# Changing an antibody against ribosomal protein uS15

The target was uS15, a protein of the small ribosomal subunit, from Leptospira borgpetersenii serovar Hardjo-bovis. Its site was mostly helical, mixing a few hydrophobic side chains with many charged and polar ones.

Target sequence: MIAAEQKKQIISNFARKAGDTGSTEVQIALIDARIKELNEHFKSHKKDFHSKTGLLRLVGKRKKLLDYLKRTELDRYKKLIETLGLRK

Starting antibody Fv: VH: EVQLVESGGGLVQPGGSLRLSCAASGFKFKTLHMNWVRQAPGKGLEWVGQIIRLYKYYTTHYAESVKGRFTISRDDSKNSLYLQMNSLKTEDTAVYYCARIDPFVPEGLYWGQGTTVTVSS VL: DIVMTQTPLSLSVTPGQPASISCKSSQSRLSSSGSTDFNWVLQKPGQSPQRLIYEVSNRDSGVPDRFSGSGSGTDFTLKISRVEAEDVGVYYCMQQLLRLTFGQGTKLEIK

The predicted pose of the binder on its target:
């Protein structure tokens, strides 16, 4: 669970324009932040099976949205994966 | 109004070091691509490197010509970007610009006015 | 890496005449929504670079309507319908898909 203030900052940072709360970039960024948070949790709690199940679900959702963005908006996809540090 | 101001340029001998600064005003730093771009006398624009903030992490990338010699850093509490240049060569002589890019906003590119670095004997 | 190739590299134009600058990208820039990261930048003598056009065809604030951009895929064009004295400088195509990348520049001069 990402805090409300962190969520607001992520939305602002990935918004395509003021007031954007729902673009594909924003949706992917929010999922990515949760994935990275869970990965840090998993490093220190390796036997937490519930967190691992949640992580796999989020990774699948992020992949679906990334695949959609790649198919429809190649430039936006490339900028997003570079910013998120994916596929370096 | 968004403003970027570079400073720290000057004359330095080959092999020397210099630290450039870029002060930002009008915006707070966010998850933006902060870049250094240079222009040698009579030449075109050349990308030097970037620093990207992702949440609490930073990632840097450099042009091959400066890799291992230049280091980019930022201090978001001071809205400042830095370029540490070591082992300077005469080929590094240029006007250095900082550039702020919001990668998700089409009109999100801003430039500074530049600071001049001269590397000569 | 993306390479952007401008033609011509130098252009001398009589005031009031049109000018056209081409830029070819080494990678296709397709977008179903038209959100293509392709920009034109002007550097006037003694000044820092200033953006003219973003997303292929949108003029930045304060840019005269005699400037127009077009293109898709790999081929992009900047047109100036009537060149004026204040248009002199070096024009760069630019993108920041992976990192800031510039064409070689086109120097525009007045005859």
């Amino acid at each position: 669970m990402i805090a409300a203030e962190q969520k607001k900052q992520i939305i602002s940072n990935f918004a395509r324009k003021a007031g954007d709360t729902g673009s594909t970039e924003v949706q992917i960024a929010l999922i990515d932040a949760r994935i990275k948070e869970l990965n840090e949790h998993f490093k220190s709690h390796k036997k937490d099976f519930h967190s691992k199940t949640g992580l796999l679900r989020l990774v699948g959702k992020r992949k679906k949205l990334l695949d959609y963005l790649k198919r429809t908006e190649l430039d936006r996809y490339k900028k997003l994966i570079e910013t998120l540090g994916l596929r370096k | 109004e968004v403003q970027l101001v570079e400073s720290g340029g000057g004359l330095v001998q080959p092999g020397g070091s210099l630290r450039l600064s870029c002060a930002a005003s009008g915006f707070k730093f966010k998850t933006l691509h902060m870049n250094w771009v240079r222009q040698a006398p009579g030449k075109g624009l050349e990308w030097v490197g970037q620093i990207i903030r992702l949440y609490k992490y930073y990632t840097t990338h450099y042009a091959e010509s400066v890799k291992g010699r230049f280091t980019i850093s930022r201090d978001d509490s001071k809205n400042s970007l830095y370029l540490q240049m070591n082992s300077l060569k005469t080929e590094d002589t240029a006007v250095y610009y900082c550039a702020r890019i919001d990668p998700f906003v089409p009109e999100g590119l801003y430039w500074g006015q530049g600071t001049t670095v001269t590397v000569s004997s | 890496d993306i390479v952007m190739t401008q033609t011509p590299l130098s252009l001398s134009v009589t005031p009031g005449q049109p000018a056209s600058i081409s830029c070819k990208s080494s990678q296709s820039r397709l977008s179903s929504s038209g959100s293509t990261d392709f920009n034109w930048v002007l550097q006037k003598p003694g000044q820092s670079p200033q953006r003219l056009i973003y997303e292929v065809s949108n003029r930045d604030s304060g840019v005269p309507d005699r400037f127009s951009g077009s293109g898709s895929g790999t081929d992009f064009t900047l047109k100036i319908s009537r060149v004026e004295a204040e248009d002199v400088g070096v024009y760069y195509c630019m993108q920041q898909l992976l990192r800031l990348t510039f064409g070689q520049g086109t120097k525009l001069e007045i005859k």

Every structure, gain, loss and neutral effect described here was a computational estimate, not a measurement. Numbering runs sequentially along each chain. Antibody residues are marked heavy-chain or light-chain, and the residues they contacted belong to the target. Each mutant was compared with the parent, the best design up to that point.

1. Light-chain D37Y replaced an aspartate that formed a salt bridge with Lys79 and a backbone hydrogen bond with Asp75, while light-chain Q96K replaced a glutamine that grazed Lys79. The mutant was a better predicted binder and became the parent. The tyrosine lay against Asp75 and Lys79, and the new lysine's backbone bonded to Lys79. These gains may have outweighed losing the salt bridge and a second one from light-chain Arg29 to Asp75.

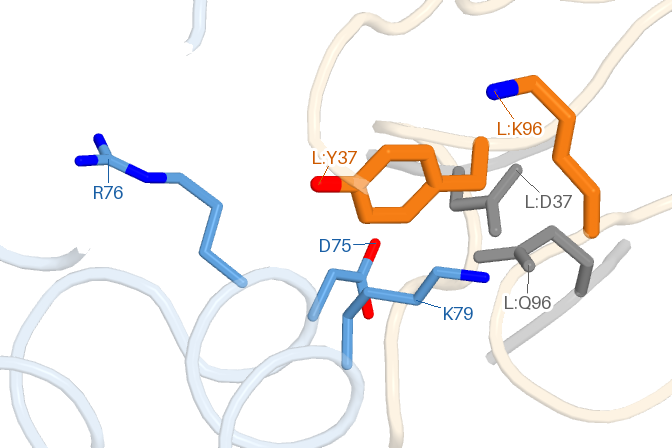
Light-chain D37Y and Q96K, with old side chains gray, new ones orange, and target Asp75, Arg76 and Lys79 blue. The close-ups each come from a single predicted structure, whose polar contacts are dashed; the discussion ignores those that don't recur across predictions.

2. Light-chain S31Y and L97Y put tyrosines in place of a serine with no stable contact and a leucine resting on Asp75 and Lys78. The pair was predicted to weaken binding greatly. No reliable binding geometry emerged, leaving the cause unclear.

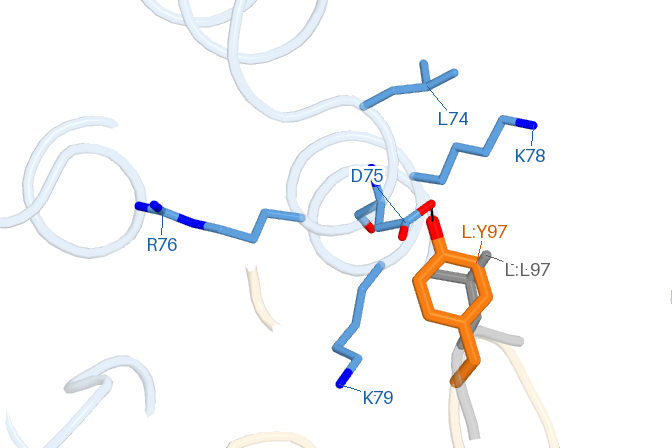
Light-chain L97Y near target Asp75, Lys78 and Lys79.

3. Heavy-chain H33D changed a histidine touching Thr83, and light-chain Y37Q changed the tyrosine against Asp75 and Lys79. This was a far poorer predicted binder, with no trustworthy placement. Removing two rings from the interface may have cost too much packing.

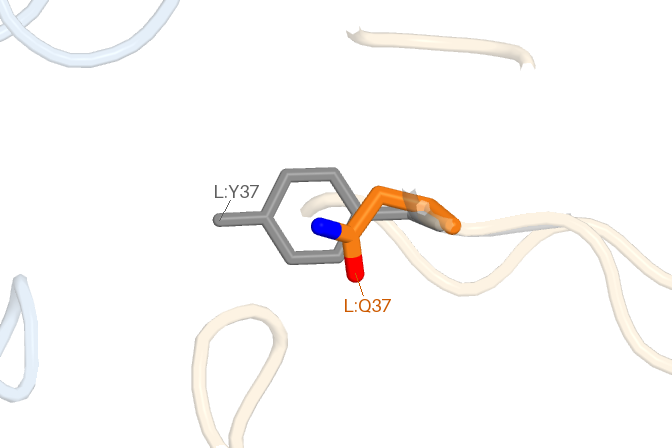
Light-chain Y37Q, with the parent overlaid on the mutant.

4. Heavy-chain T31S and L54I altered residues touching Asn13 and Leu84, respectively. Light-chain S35I and L97Y altered a serine grazing Asp75 and the leucine on Asp75 and Lys78. Predicted binding weakened sharply, and the modelled complex was too uncertain to implicate any one change.

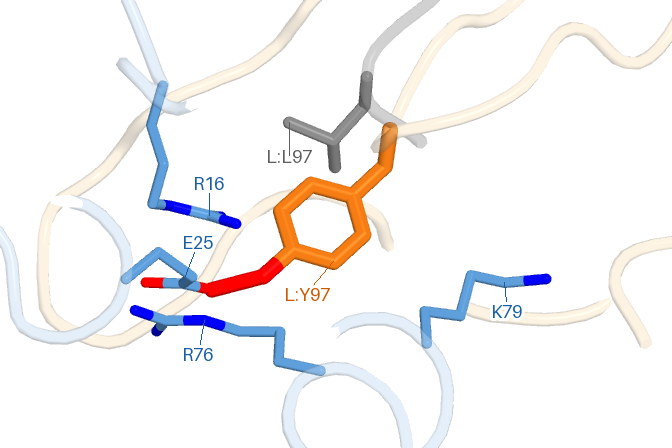
Light-chain L97Y in overlay, with target Arg16, Glu25, Arg76 and Lys79.

5. Heavy-chain H33F and V105N replaced the histidine on Thr83 and a valine on Arg16. Predicted binding was about the same, so the parent stayed. Each new side chain kept its predecessor's partner, which may explain the neutral result.

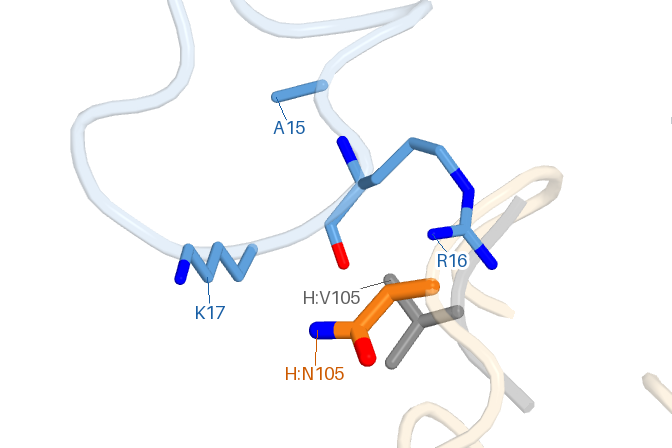
Heavy-chain V105N beside target Ala15, Arg16 and Lys17.

6. Heavy-chain H33F and V105N returned at those Thr83 and Arg16 contacts, joined by heavy-chain T31S, on Asn13, and D102N, which had no stable partner. The set was predicted to strengthen binding and was carried forward. The antibody shifted, and the phenylalanine now reached Asn13 and Phe14 as well as Thr83. Heavy-chain Asn102 hydrogen-bonded to the backbone of Asn13, and heavy-chain Asn105 to that of Ser12, Asn13 and Ala15. Unlike aspartate, asparagine can donate hydrogen bonds to backbone carbonyls, so D102N plausibly enabled this arrangement, though T31S may have contributed.

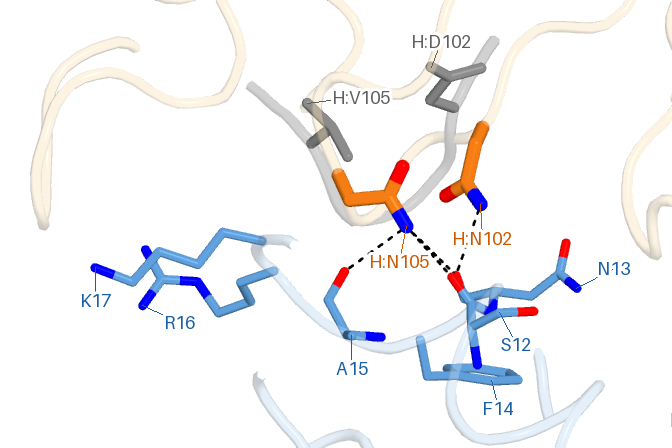
Heavy-chain V105N and D102N along target Ser12 to Lys17.

7. Heavy-chain Y57Q changed a tyrosine contacting Lys36 and Glu40, and heavy-chain F104V a phenylalanine nestled among Phe14, Glu25, Lys79, Leu80 and Thr83. Light-chain R99H changed an arginine paired with Glu82. The result was a much poorer predicted binder that could not be placed reliably. Losing a well-packed ring and a salt bridge together was a likely cause.

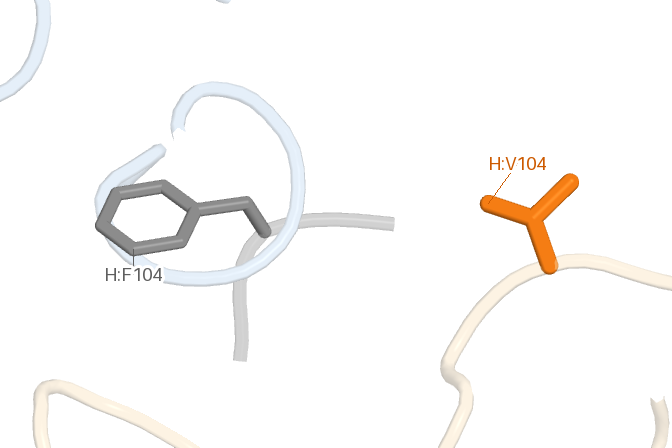
Heavy-chain F104V, with the parent overlaid on the mutant.

8. Heavy-chain L54I altered a leucine on Ile10, Phe14 and Leu84. It came with light-chain S31Y at an unengaged serine, S33D at a serine bonded to Glu73, and L97Y at a leucine contacting Asp75 and Lys79. Predicted binding hardly moved, and the parent was retained. The isoleucine met Phe14, Ala33, Lys36 and Leu84, the aspartate paired with Arg16, and both tyrosines engaged Asp75 and Lys79. Why this brought no gain was unclear, but the tyrosines from mutant 2 were tolerated in this setting.

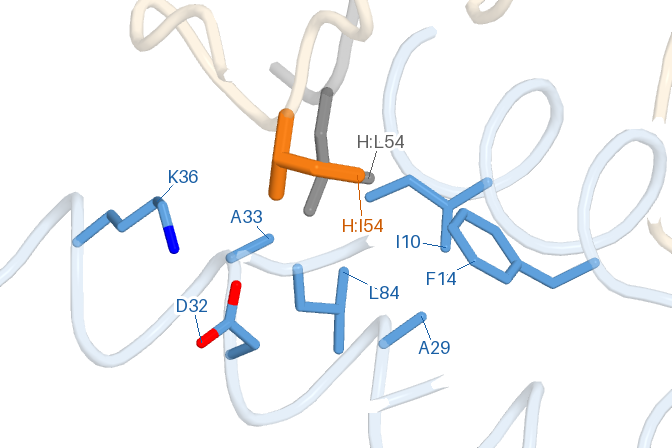
Heavy-chain L54I among target Ile10, Phe14, Ala33, Lys36 and Leu84.

9. Heavy-chain L32Y, F33T and I52T replaced residues that together covered Gln9, Asn13, Phe14 and Thr83, while heavy-chain N102K replaced an amide bonded to Asn13. The changes were predicted to weaken binding severely, and no dependable complex emerged. Stripping hydrophobic cover from Phe14 and Thr83 while losing the amide may have been responsible.

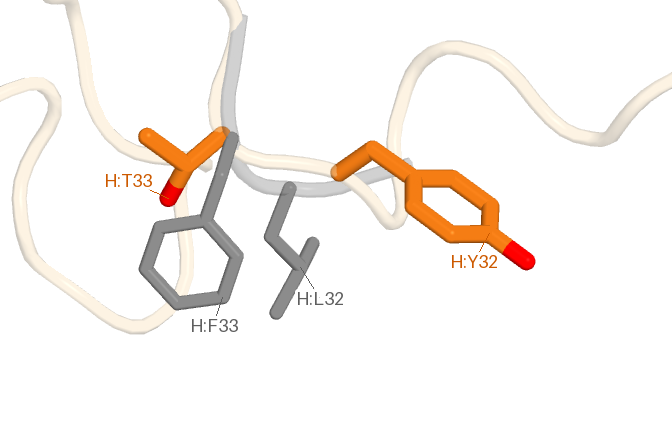
Heavy-chain L32Y and F33T, with the parent overlaid on the mutant.

10. Heavy-chain P103R and F104Y changed a proline on Lys79 and the ring lying among Phe14, Glu25, Lys79, Leu80 and Thr83. Light-chain R29H and T36D changed an arginine again paired with Asp75 and a threonine grazing Arg16. Predicted binding stayed roughly level, and none was kept. The new arginine paired with Glu82 and the tyrosine bonded to Leu80 and Thr83, but losses that included the Asp75 salt bridge perhaps cancelled the benefit.

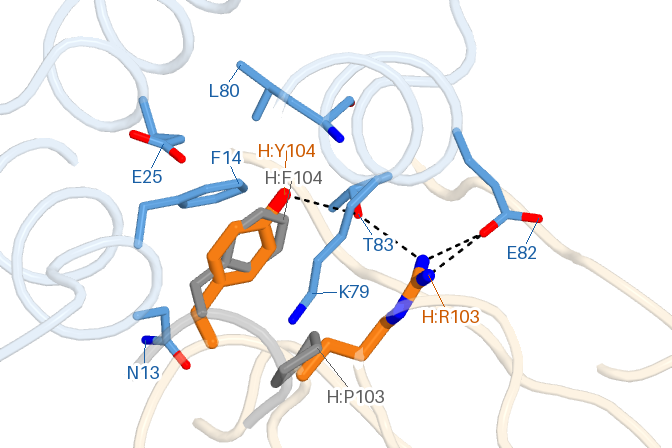
Heavy-chain F104Y and P103R near target Phe14, Lys79, Leu80, Glu82 and Thr83.

11. Heavy-chain L54I, at the leucine on Ile10, Phe14 and Leu84, was combined with heavy-chain K28T and light-chain S31Y, both at unengaged positions, and light-chain T36N, at the edge of Arg16. This better predicted binder became the parent. The isoleucine traded Ile10 for Ala33 and Lys36, and the tyrosine settled against Asp75. The other two gained no contacts, so improved packing was a plausible reason, although no change was isolated.

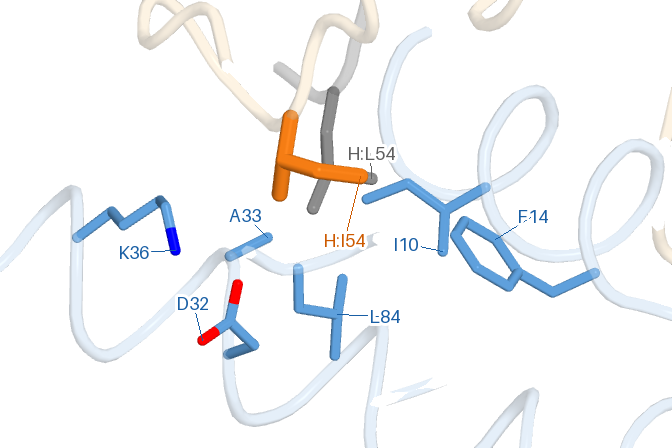
Heavy-chain L54I with target Ile10, Phe14, Ala33, Lys36 and Leu84.

12. Light-chain S33D and S35I replaced serines that now lacked stable contacts, and light-chain L97Y replaced the leucine on Asp75. Together they were predicted to strengthen binding, and all were kept. The tyrosine hydrogen-bonded to the backbone of Asp75 and Arg76 and leaned on Lys79. The isoleucine rested on Arg16, which the aspartate only brushed. Tyrosine's ability to both pack and hydrogen-bond may have suited this polar surface.

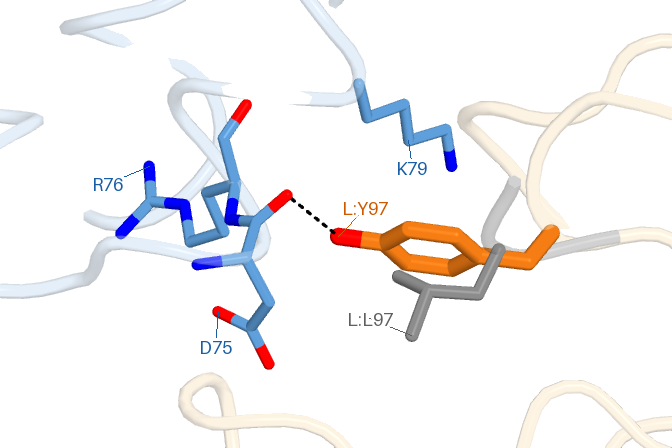
Light-chain L97Y beside target Asp75, Arg76 and Lys79.

13. Heavy-chain N105R changed the amide bonded to Ser12, Asn13 and Ala15. Light-chain Y37S, Y97L and R99P changed residues that respectively grazed Arg16 and Lys79, bonded around Asp75, and paired with Glu82. The mutant was a far poorer predicted binder. The arginine kept only the Ala15 bond, the leucine merely touched Lys79, and the serine and proline had no stable partners. The loss of so much polar bonding probably explained the drop.

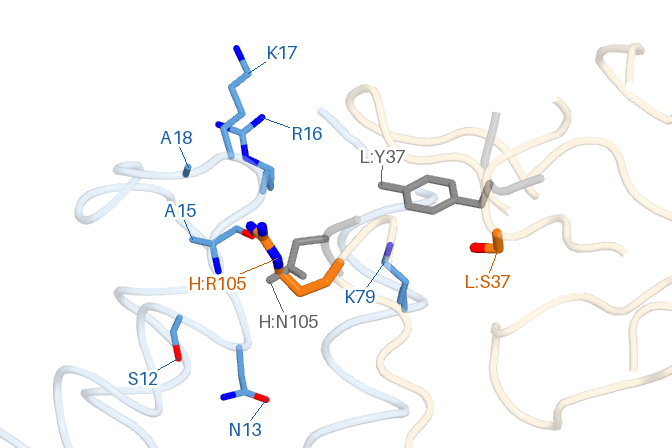
Heavy-chain N105R and light-chain Y37S with target Ser12, Asn13, Ala15, Arg16 and Lys79.

14. Heavy-chain I54G and N102F replaced the isoleucine on Phe14, Ala33, Lys36 and Leu84 and an amide bonded to Asn13. Light-chain E55Y and R99H replaced the salt-bridge partners of Arg16 and Glu82. Binding was predicted to weaken greatly, with no credible placement, perhaps because packing, hydrogen bonding and charge pairing all suffered at once.

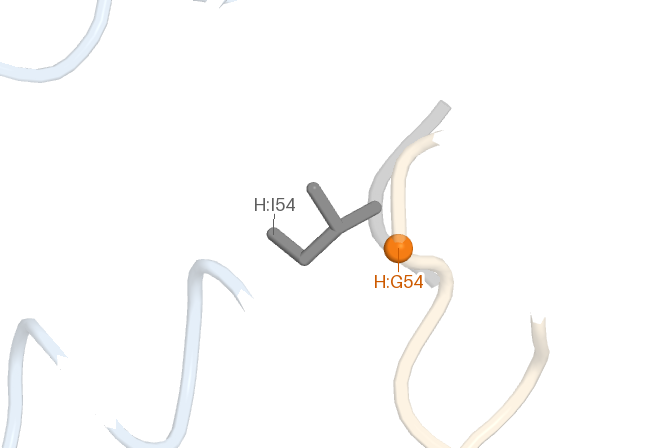
Heavy-chain I54G, with the parent overlaid on the mutant.

15. Heavy-chain L32Y changed a leucine against Gln9, Ile10, Asn13 and Phe14, and light-chain R29L changed an arginine by then without a stable partner. The pair gave a better predicted binder and was kept. Neither new residue held a steady contact, but heavy-chain Ser31 took over touching Gln9 and bonding to Asn13, and heavy-chain Thr59 reached Leu84. The contacts did not clearly explain the gain, which may have been indirect.

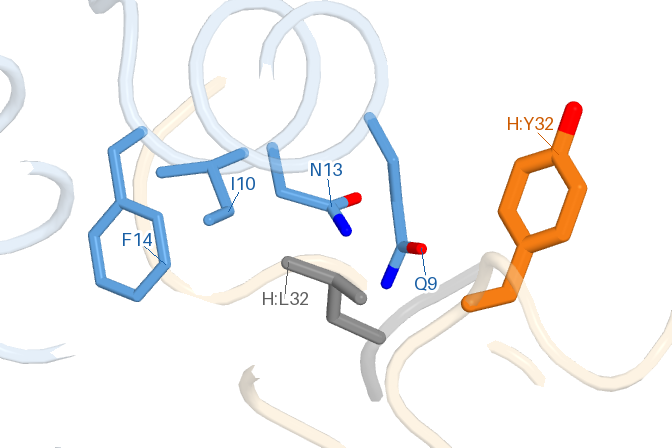
Heavy-chain L32Y with target Gln9, Ile10, Asn13 and Phe14.

Mutant 15 was the best design overall and a far better predicted binder than the start. It combined the changes from mutants 1, 6, 11, 12 and 15.

Final sequence: VH: EVQLVESGGGLVQPGGSLRLSCAASGFTFKSYFMNWVRQAPGKGLEWVGQIIRIYKYYTTHYAESVKGRFTISRDDSKNSLYLQMNSLKTEDTAVYYCARINPFNPEGLYWGQGTTVTVSS VL: DIVMTQTPLSLSVTPGQPASISCKSSQSLLYSDGINYFNWVLQKPGQSPQRLIYEVSNRDSGVPDRFSGSGSGTDFTLKISRVEAEDVGVYYCMQKYLRLTFGQGTKLEIK

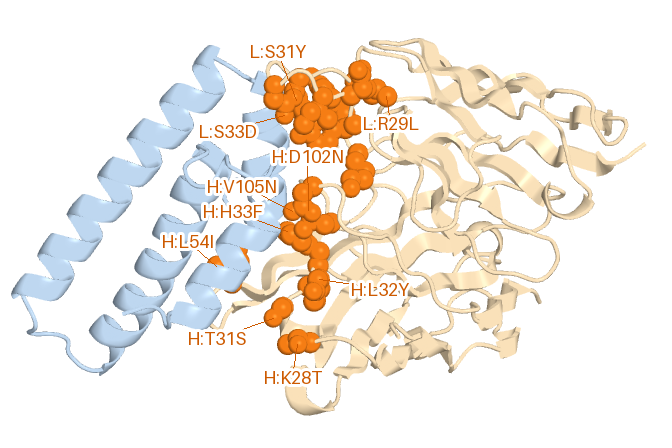
The final complex, with the target pale blue, the antibody pale orange and side chains differing from the start as orange spheres.

The predictions favored hydrophobic cover over the target's Phe14, Thr83 and Leu84, supplied by heavy-chain Phe33, Ile54 and Phe104. Beside it, they favored short amides, heavy-chain Asn102 and Asn105, bonding to the target backbone between Ser12 and Ala15. The charged surroundings suited tyrosines: heavy-chain Tyr55 and Tyr57 at Lys36 and Glu40, light-chain Tyr31 and Tyr97 at Asp75, and light-chain Tyr37 at Arg16. Light-chain Asp33 and Arg99 offered opposite charges to Arg16 and Glu82.

They disfavored combinations that shrank the hydrophobic residues, swapped the amides for bulky side chains or removed light-chain Arg99. Because changes always came in groups, these preferences depended on context: light-chain L97Y and heavy-chain L32Y each appeared in both poorer and better predicted binders.